# Designing a minibinder against a Zn-ribbon OB-fold protein

The target is a Zn-ribbon domain-containing OB-fold protein from Nitrospirota.

Target sequence: MARKKKEPRPDVVPFEIPDRIEMNYRYSYGGISPFFRAIKEEANLLGSRCARCKKTYLPPRINCSQCYRPTKWVPLGNEGTVITCTTVYYATSRFFSKTPFVCAYIRVDGADTLLLQNIILDDVTQARPGIRVRALFRPERKGEMADFYFVPV

Starting binder sequence: GLTIEITITKRSGNRPREALDEIQKGLIIAFAQDEPLTITVYDGDEKILEVEATPDNDEEAVKKVLEILNS

Here is the predicted structure of the unmutated complex.
């Protein structure tokens, strides 16, 4: 742990500051790789369902949180409702990237849980709980959460 | 159980957007396995926040992280 710089992927910025990403686990994507593969290959949101408890998870869970039985994969649509959202302002960041941006907890239709993701819209003041949104997938995907975002319906 | 942690360094530029990407990945990996996610935020070498996100409180934990990065 003496090294200050660990990165699972390269990040390069004009005035580099050491980044540290530390993940202490024995398992990476394994049991949820179908979720990320569906994003990459199908441009689709894949949830997981416990039929016994009648609960559909997105993001997926390997086992049900209530009965602990294994879940089964179910494809979901790409529309949902914003449940909560936060606009991130970075007054001095206009020089580096698009700000402000909105991040939100979204209930995708068919899911019983919330998905954290960003919303892109021209006027961030229109982002509020209750608005309808749909997922848009980037044409070139790596199987990552950055492969998609939401926009107002 | 397995401990899942991410570390975010506050800096100028795209930090909140990059932080969202790491938080999303961490939450998905941790919660899929019924594990909490520990999020630690640094400003330079100084730890300025440490929170534990669980399915019961992840929205509040994430809000704290984004607010401190937005300050």
């Amino acid at each position: 742990m003496a090294r200050k710089k660990k990165e699972p992927r390269p990040d390069v910025v004009p005035f580099e500051i050491p980044d540290r990403i530390e993940m202490n686990y024995r398992y990476s994507y394994g049991g949820i790789s179908p979720f990320f593969r569906a994003i990459k290959e199908e441009a689709n949101l894949l949830g997981s369902r416990c039929a016994r408890c009648k609960k559909t998870y997105l993001p997926p869970r390997i086992n049900c949180s209530q009965c602990y039985r294994p879940t089964k994969w179910v494809p979901l649509g790409n529309e949902g409702t914003v449940i909560t959202c936060t606009t991130v302002y970075y007054a001095t960041s206009r020089f580096f990237s698009k700000t402000p941006f909105v991040c939100a907890y979204i209930r995708v239709d068919g899911a019983d849980t919330l998905l954290l993701q960003n919303i892109i819209l021209d006027d961030v003041t229109q982002a509020r709980p209750g608005i309808r949104v749909r997922a848009l997938f980037r044409p070139e995907r790596k199987g990552e959460m950055a492969d998609f975002y939401f926009v107002p319906v | 159980g397995l401990t899942i942690e991410i570390t975010i360094t506050k800096r100028s530029g795209n930090r909140p957007r990059e932080a969202l990407d790491e938080i999303q990945k961490g939450l998905i990996i941790a919660f899929a396995q019924d594990e909490p996610l520990t999020i630690t935020v640094y400003d330079g070498d100084e730890k300025i926040l440490e929170v534990e996100a669980t399915p019961d409180n992840d929205e509040e934990a994430v809000k704290k992280v984004l607010e401190i990065l937005n300050s």

All structures and binding effects here are computed estimates that only experiments could confirm.

## The binder's first helix and the loop before it

What happens when the binder changes R to V at position 11, in a loop?

Prediction: The calculation has no preference, so the starting sequence remains the working design. The arginine only grazes target Y90, while the valine rests against target R20 in a shifted pose. Binder D21 also gains target A146, but these contacts bring no net benefit.

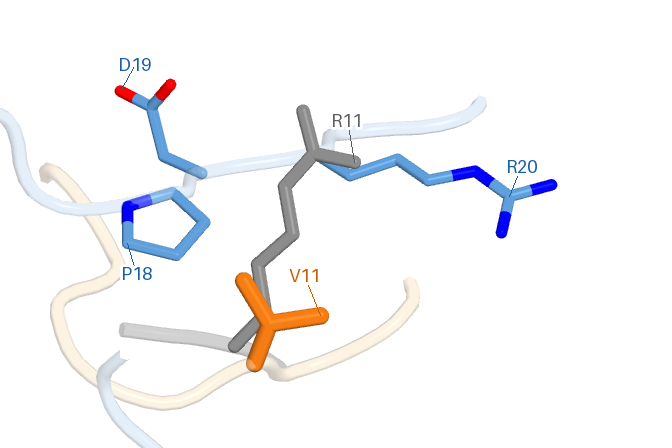
R to V at position 11 near target P18, D19 and R20, with the old binder overlaid on the new pose (old side chain gray, new orange, target residues blue). Here and below, any dashes link polar atoms that lie close in one sampled model; the text goes by what most predictions agree on, which may be fewer bonds.

What about A to L at position 32, late in the first helix?

Prediction: This mutation is neither favored nor disfavored, and alanine stays. Leucine trades packing against target I32 for target P60, I62 and W73. Both residues form a backbone hydrogen bond with target I62, which may matter more than side-chain size.

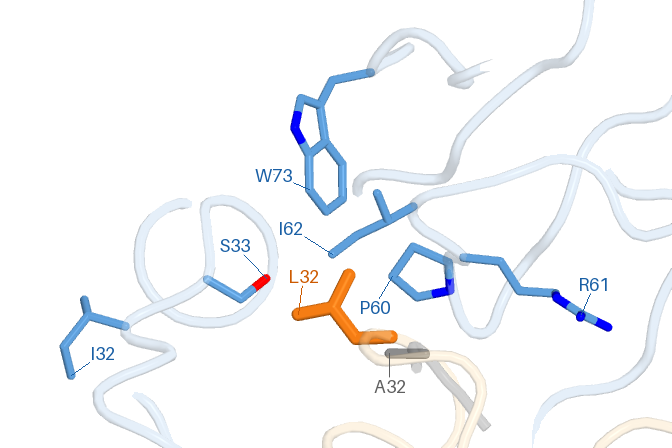
A to L at position 32, beside target I32, P60, I62 and W73.

How does I to L at position 29, in the same helix, fare?

Prediction: It is favored by the calculation and enters the working design. Both isomers lie against target Y29, so the contacts alone do not explain the gain. Leucine branches farther from the backbone and generally suits helices better, which may help as the binder shifts.

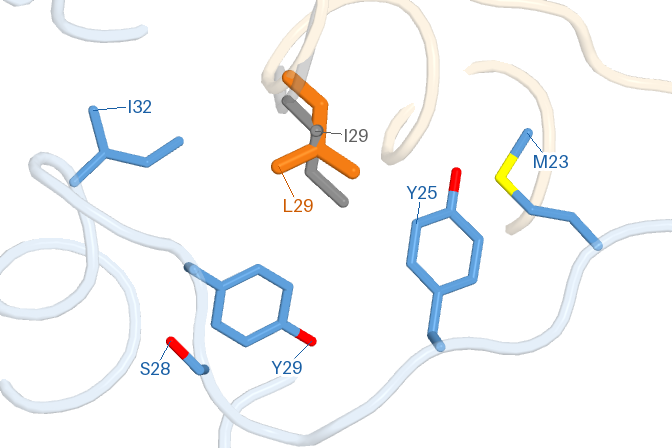
I to L at position 29, near target Y25, Y29 and I32.

What follows from pairing I to T at position 23 with K to H at position 25, both in the first helix?

Prediction: The calculation disfavors the pair, and it is dropped. Threonine loses the isoleucine's faint contact with target L116. Where lysine has no lasting partner, histidine meets target F36, E144 and M145 and hydrogen-bonds to the M145 backbone. Threonine's poorer fit to a helix might outweigh these additions, but the two effects cannot be separated.

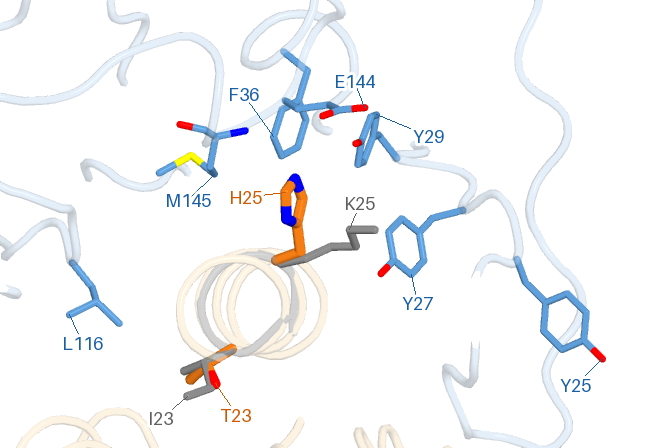
I to T at position 23 and K to H at position 25, with target F36, L116, E144 and M145.

## Around target V88, Y90 and F101

How does the binder respond to I to Y at position 6, in its first strand, with N to R at position 70, in its second helix?

Prediction: This step is disfavored and is not kept. Neither residue at position 6 holds a steady contact. Binder N70 sits against target V88, whereas arginine merely skims that region. Binder L66 also loses target V88, and binder L20 loses target N118, suggesting that both helices become less well seated.

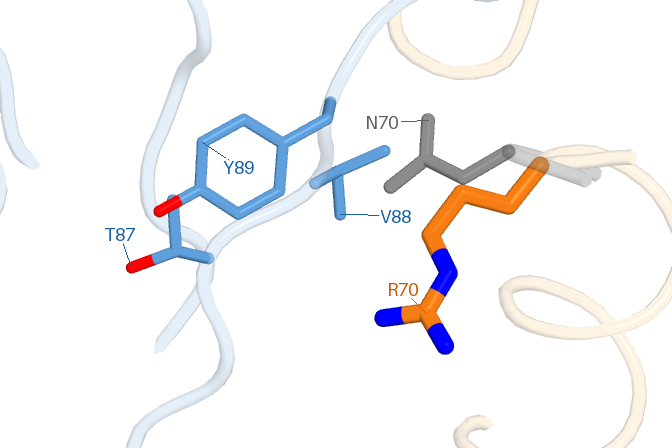
N to R at position 70, beside target T87, V88 and Y89.

What comes of R to F at loop position 11 together with L to R at position 20, in the first helix?

Prediction: The calculation strongly disfavors the combination, which is discarded. No reliable placement of the binder emerges. Binder R11 only brushes target I17, but L20 nestles among target F101, C103, L116 and N118. Putting a charge into this largely nonpolar patch is the likelier cause, though it is not tested alone.

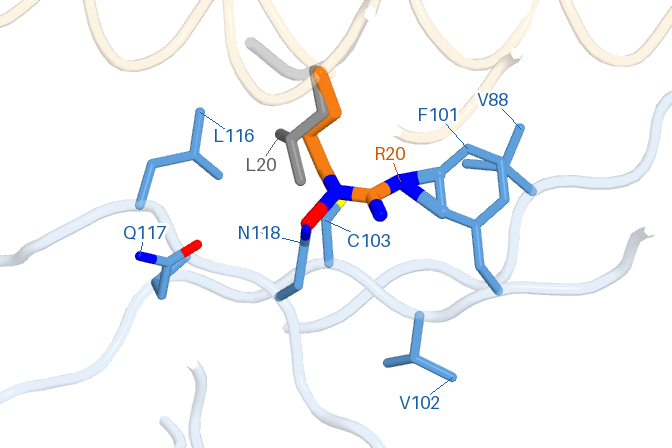
L to R at position 20, with target F101, C103, L116 and N118.

What does P to L at position 16, early in the first helix, do?

Prediction: Leucine is disfavored, so proline stays. Proline contacts the rings of target Y90 and F101; leucine meets target V88 instead, and binder L20 loses target N118. The compact, rigid proline may both fit the aromatic surface and set the start of the helix.

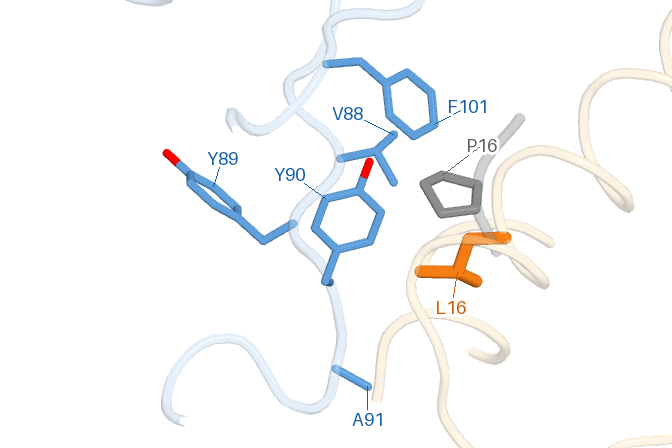
P to L at position 16, near target V88, Y90 and F101.

And Q to N at position 33, ending the first helix, with N to A at position 70, in the second?

Prediction: Favored by the calculation, both mutations join the working design. Position 33 keeps its marginal contact with target I62. Alanine exchanges target V88 for Y90 and forms a backbone hydrogen bond with target A91, perhaps because a small side chain lets the chains approach. Binder D21 also gains hydrogen bonds to the backbone of target M145 and A146. Neither mutation can take sole credit.

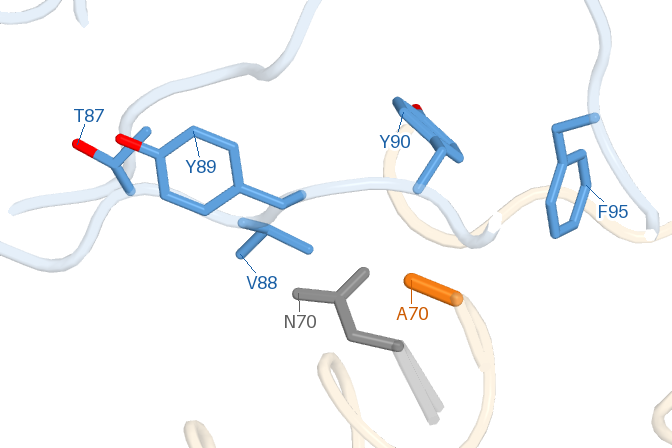
N to A at position 70, near target V88, Y90 and F95.

## The faces of the two helices

What is the effect of I to D at position 28 and A to V at position 70, one in each helix?

Prediction: The pair is strongly disfavored and is set aside. The calculation finds no dependable bound arrangement. Binder I28 occupies a hydrophobic pocket formed by target F35, F36, P59 and M145, where burying aspartate would probably be costly. Valine might also disturb the backbone bond between binder A70 and target A91.

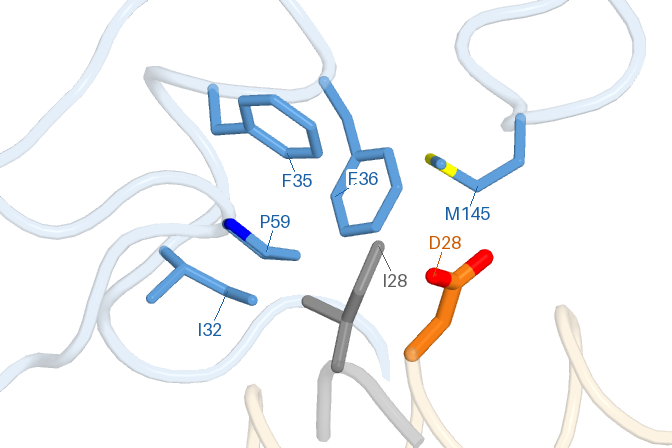
I to D at position 28, with target F35, F36, P59 and M145.

How is E to L at position 18, in the first helix, received?

Prediction: The calculation disfavors it, and glutamate remains. Glutamate has no persistent target contact, while leucine reaches target I17. In the shifted pose, binder E22 gains target F15 and M23, and binder K25 hydrogen-bonds to target Y25. These added contacts do not explain the decline.

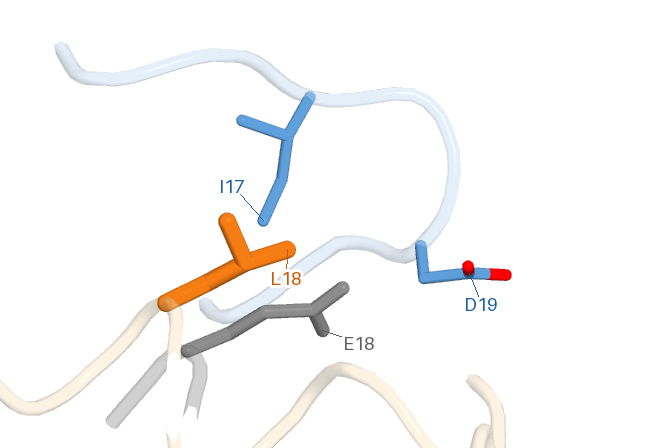
E to L at position 18, beside target I17 and D19.

What about K to T at position 63, in the second helix?

Prediction: The result is essentially level, leaving lysine in place. Lysine lies against target T86, which the shorter threonine scarcely reaches. Binder R17 moves from target F101 to Q117 and A146, while binder L20 picks up target F101, so gains and losses may cancel.

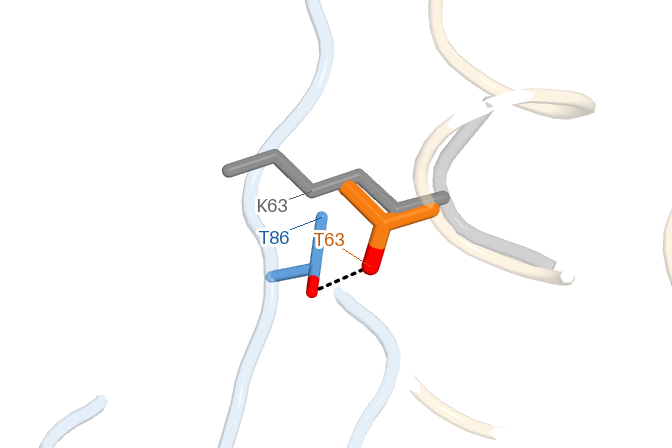
K to T at position 63, next to target T86.

What happens with L to F at position 2, in the opening loop, plus I to Y at position 28, in the first helix?

Prediction: Together they are disfavored, and neither is retained. Phenylalanine reaches target R26, where leucine has no stable partner. Tyrosine keeps target F36, P59 and M145 and hydrogen-bonds to the backbone of target L116, but loses F35. The pocket may prefer a smaller aliphatic group, although position 2 could contribute.

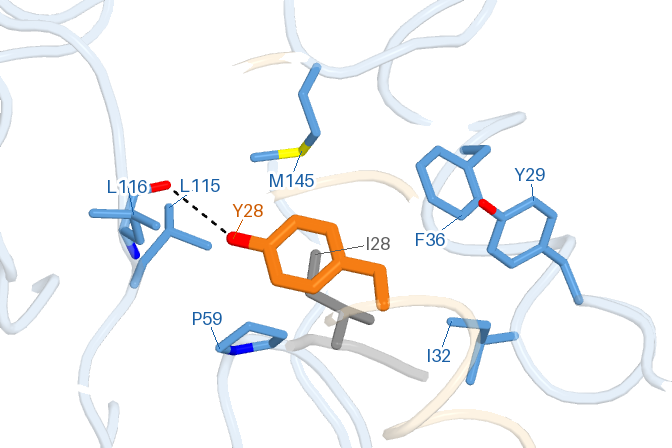
I to Y at position 28, among target F36, P59, L116 and M145.

How do T to R at position 7, in the first strand, and E to D at position 59, in the second helix, fare?

Prediction: The calculation disfavors this step, so the working design stands. Position 7 makes only glancing contacts either way. Binder E59 contacts and hydrogen-bonds with both target T84 and Y105, while aspartate retains only packing against Y105. Being one carbon shorter, it plausibly cannot reach T84, though the arginine may share the blame.

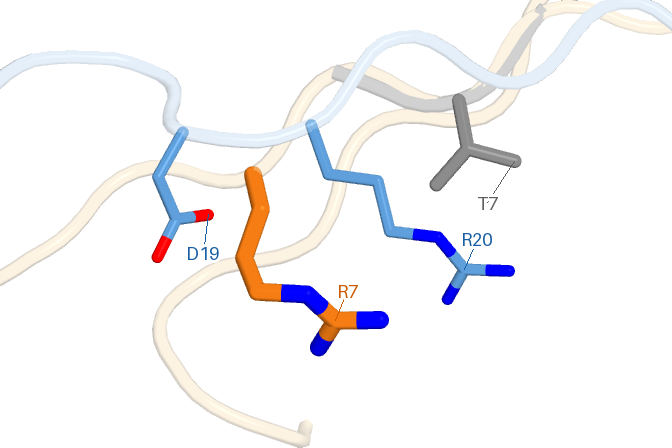
T to R at position 7 near target D19 and R20, with the old binder overlaid on the new pose.

What results from R to F at position 17 and K to A at position 63, one in each helix?

Prediction: This combination is heavily disfavored and is dropped. Phenylalanine touches target F101 and N118 but cannot replace arginine's hydrogen bond to N118. Alanine gives up target T86, and binder A70 loses its backbone bond to target A91. Since threonine is tolerated at position 63, position 17 is the likelier cause, without being isolated.

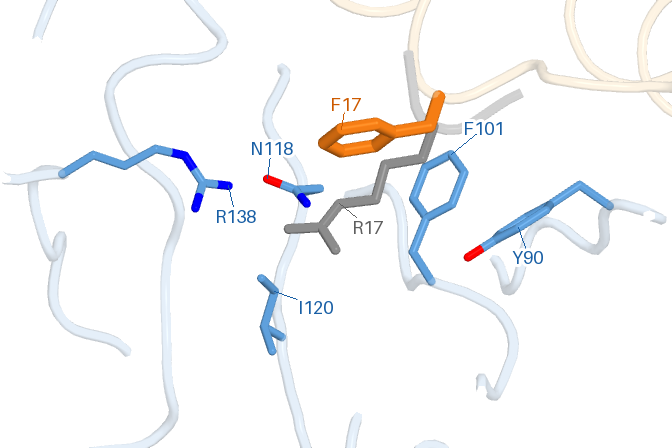
R to F at position 17, near target F101, N118 and R138.

## Around target M145 and along the binder's first strand

What does Q to I at position 24, midway along the first helix, do?

Prediction: The calculation strongly disfavors isoleucine, which is not adopted. Glutamine rests against target L116 and M145 and hydrogen-bonds to target Q117 and the L116 backbone. The variant cannot be placed with confidence. Either the lost bonds or crowding by a side chain branched near the backbone could be responsible.

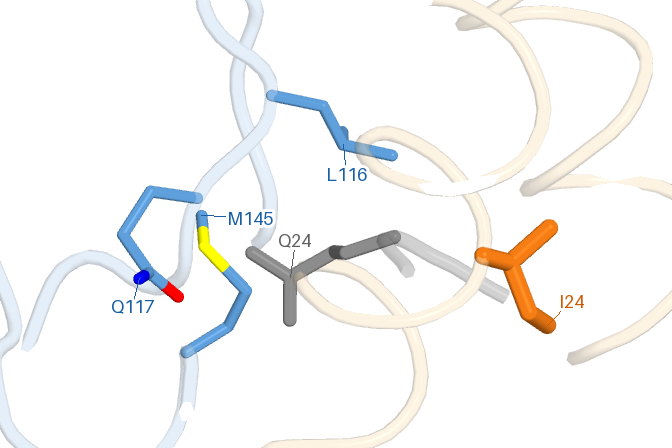
Q to I at position 24 beside target L116, Q117 and M145, with the variant overlaid on the earlier design's pose.

What about Q to A at position 24 with K to N at neighboring position 25?

Prediction: The pair is favored by the calculation and is carried forward. Alanine keeps only target M145, so glutamine's hydrogen bonds are dispensable in this setting. Asparagine replaces lysine's fleeting contacts by lying against target M145 and bonding to its backbone. As the pose shifts, binder I4 meets target Y25, binder I6 meets target M23, and binder E5 pairs backbones with target N24. The smaller side chains may together let helix and strand settle onto the target.

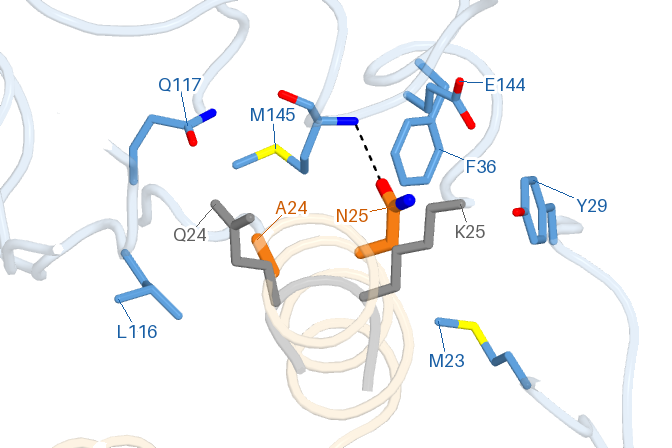
Q to A at position 24 and K to N at position 25, with target L116, Q117 and M145.

How does the binder take T to N at position 9, in the first strand, with I to V at position 28, in the first helix?

Prediction: The calculation is indifferent, and the working design is unchanged. Asparagine loses threonine's backbone hydrogen bond with target R20. Valine preserves the contacts with target F35, F36, P59 and M145, consistent with a pocket suited to branched aliphatic side chains.

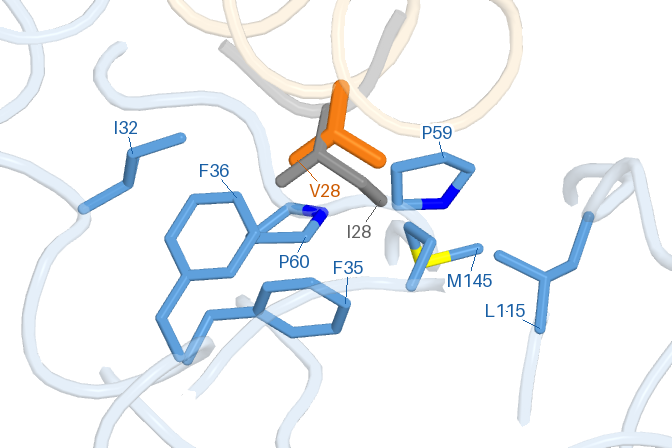
I to V at position 28, among target F35, F36, P59 and M145.

What follows from D to E at position 21 and A to S at position 24, a helical turn apart?

Prediction: These mutations are strongly disfavored as a pair and are discarded. Position 21 still touches target A146. Serine keeps target M145 and adds packing and a hydrogen bond to the backbone at target L116, so local contacts do not explain the drop. Farther away, binder L2 loses target Y27 and binder K10 loses target R94, hinting that extra bulk here may disturb the wider fit.

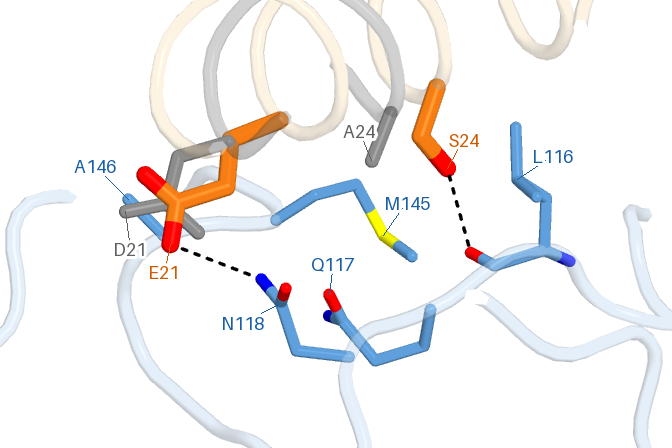
D to E at position 21 and A to S at position 24, with target L116, M145 and A146.

And T to S at position 9, in the first strand?

Prediction: Serine is neither favored nor disfavored, so threonine stays. The backbone bond to target R20 gives way to a light touch on target I17, and binder R11 loses target D19 and R94. As with asparagine, this end of the strand appears forgiving.

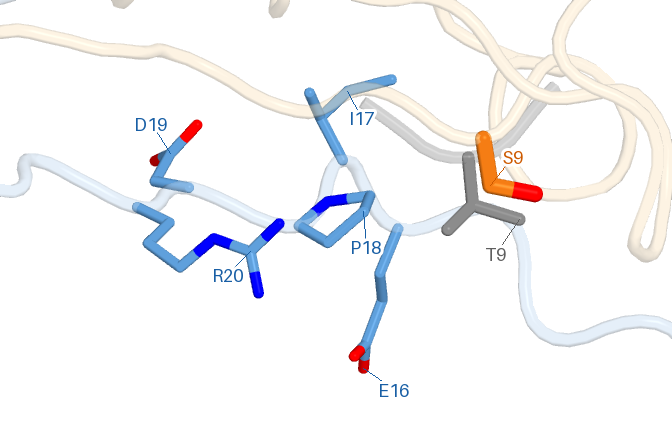
T to S at position 9, near target I17, D19 and R20.

## The whole interface

The best design overall is strongly favored over the start, and its predicted interface is confident. It carries Q to A at position 24, K to N at position 25, I to L at position 29, Q to N at position 33 and N to A at position 70.

Final binder sequence: GLTIEITITKRSGNRPREALDEIANGLILAFANDEPLTITVYDGDEKILEVEATPDNDEEAVKKVLEILAS

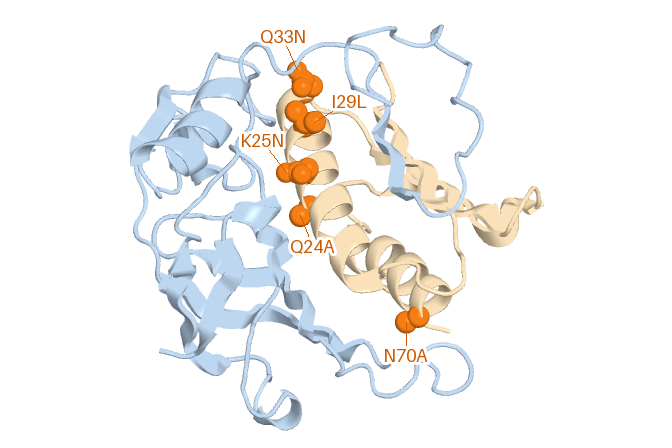
The final complex, with the target pale blue, the binder pale orange and side chains that differ from the start as orange spheres.

The predictions favor a first helix with well-fitted nonpolar side chains: proline at position 16 against target Y90 and F101, leucine at 20 against target C103 and L116, isoleucine or valine at 28 beside target F35 and F36, and leucine at 29 against target Y29. Near target M145 and A146, they prefer the compact combination of binder D21, A24 and N25.

Around this core, the favored design keeps hydrogen bonds from binder R17 to target N118 and from binder E59 to target T84. Its first strand pairs with the target backbone from R20 to N24, and a small residue at position 70 accompanies a backbone bond to target A91. Binder D34 forms a salt bridge with target R61, and binder D58 bonds to target Y105, though neither is tested by mutation.

The calculations argue against leucine at 16 or 18 and isoleucine at 24. Less directly, because the mutations come in pairs, they also argue against charge at 20 or 28, aromatic rings at 17 or 28, a shorter acid at 59, larger residues at 70, and enlarging 21 and 24 together. Added contacts alone do not ensure better predicted binding.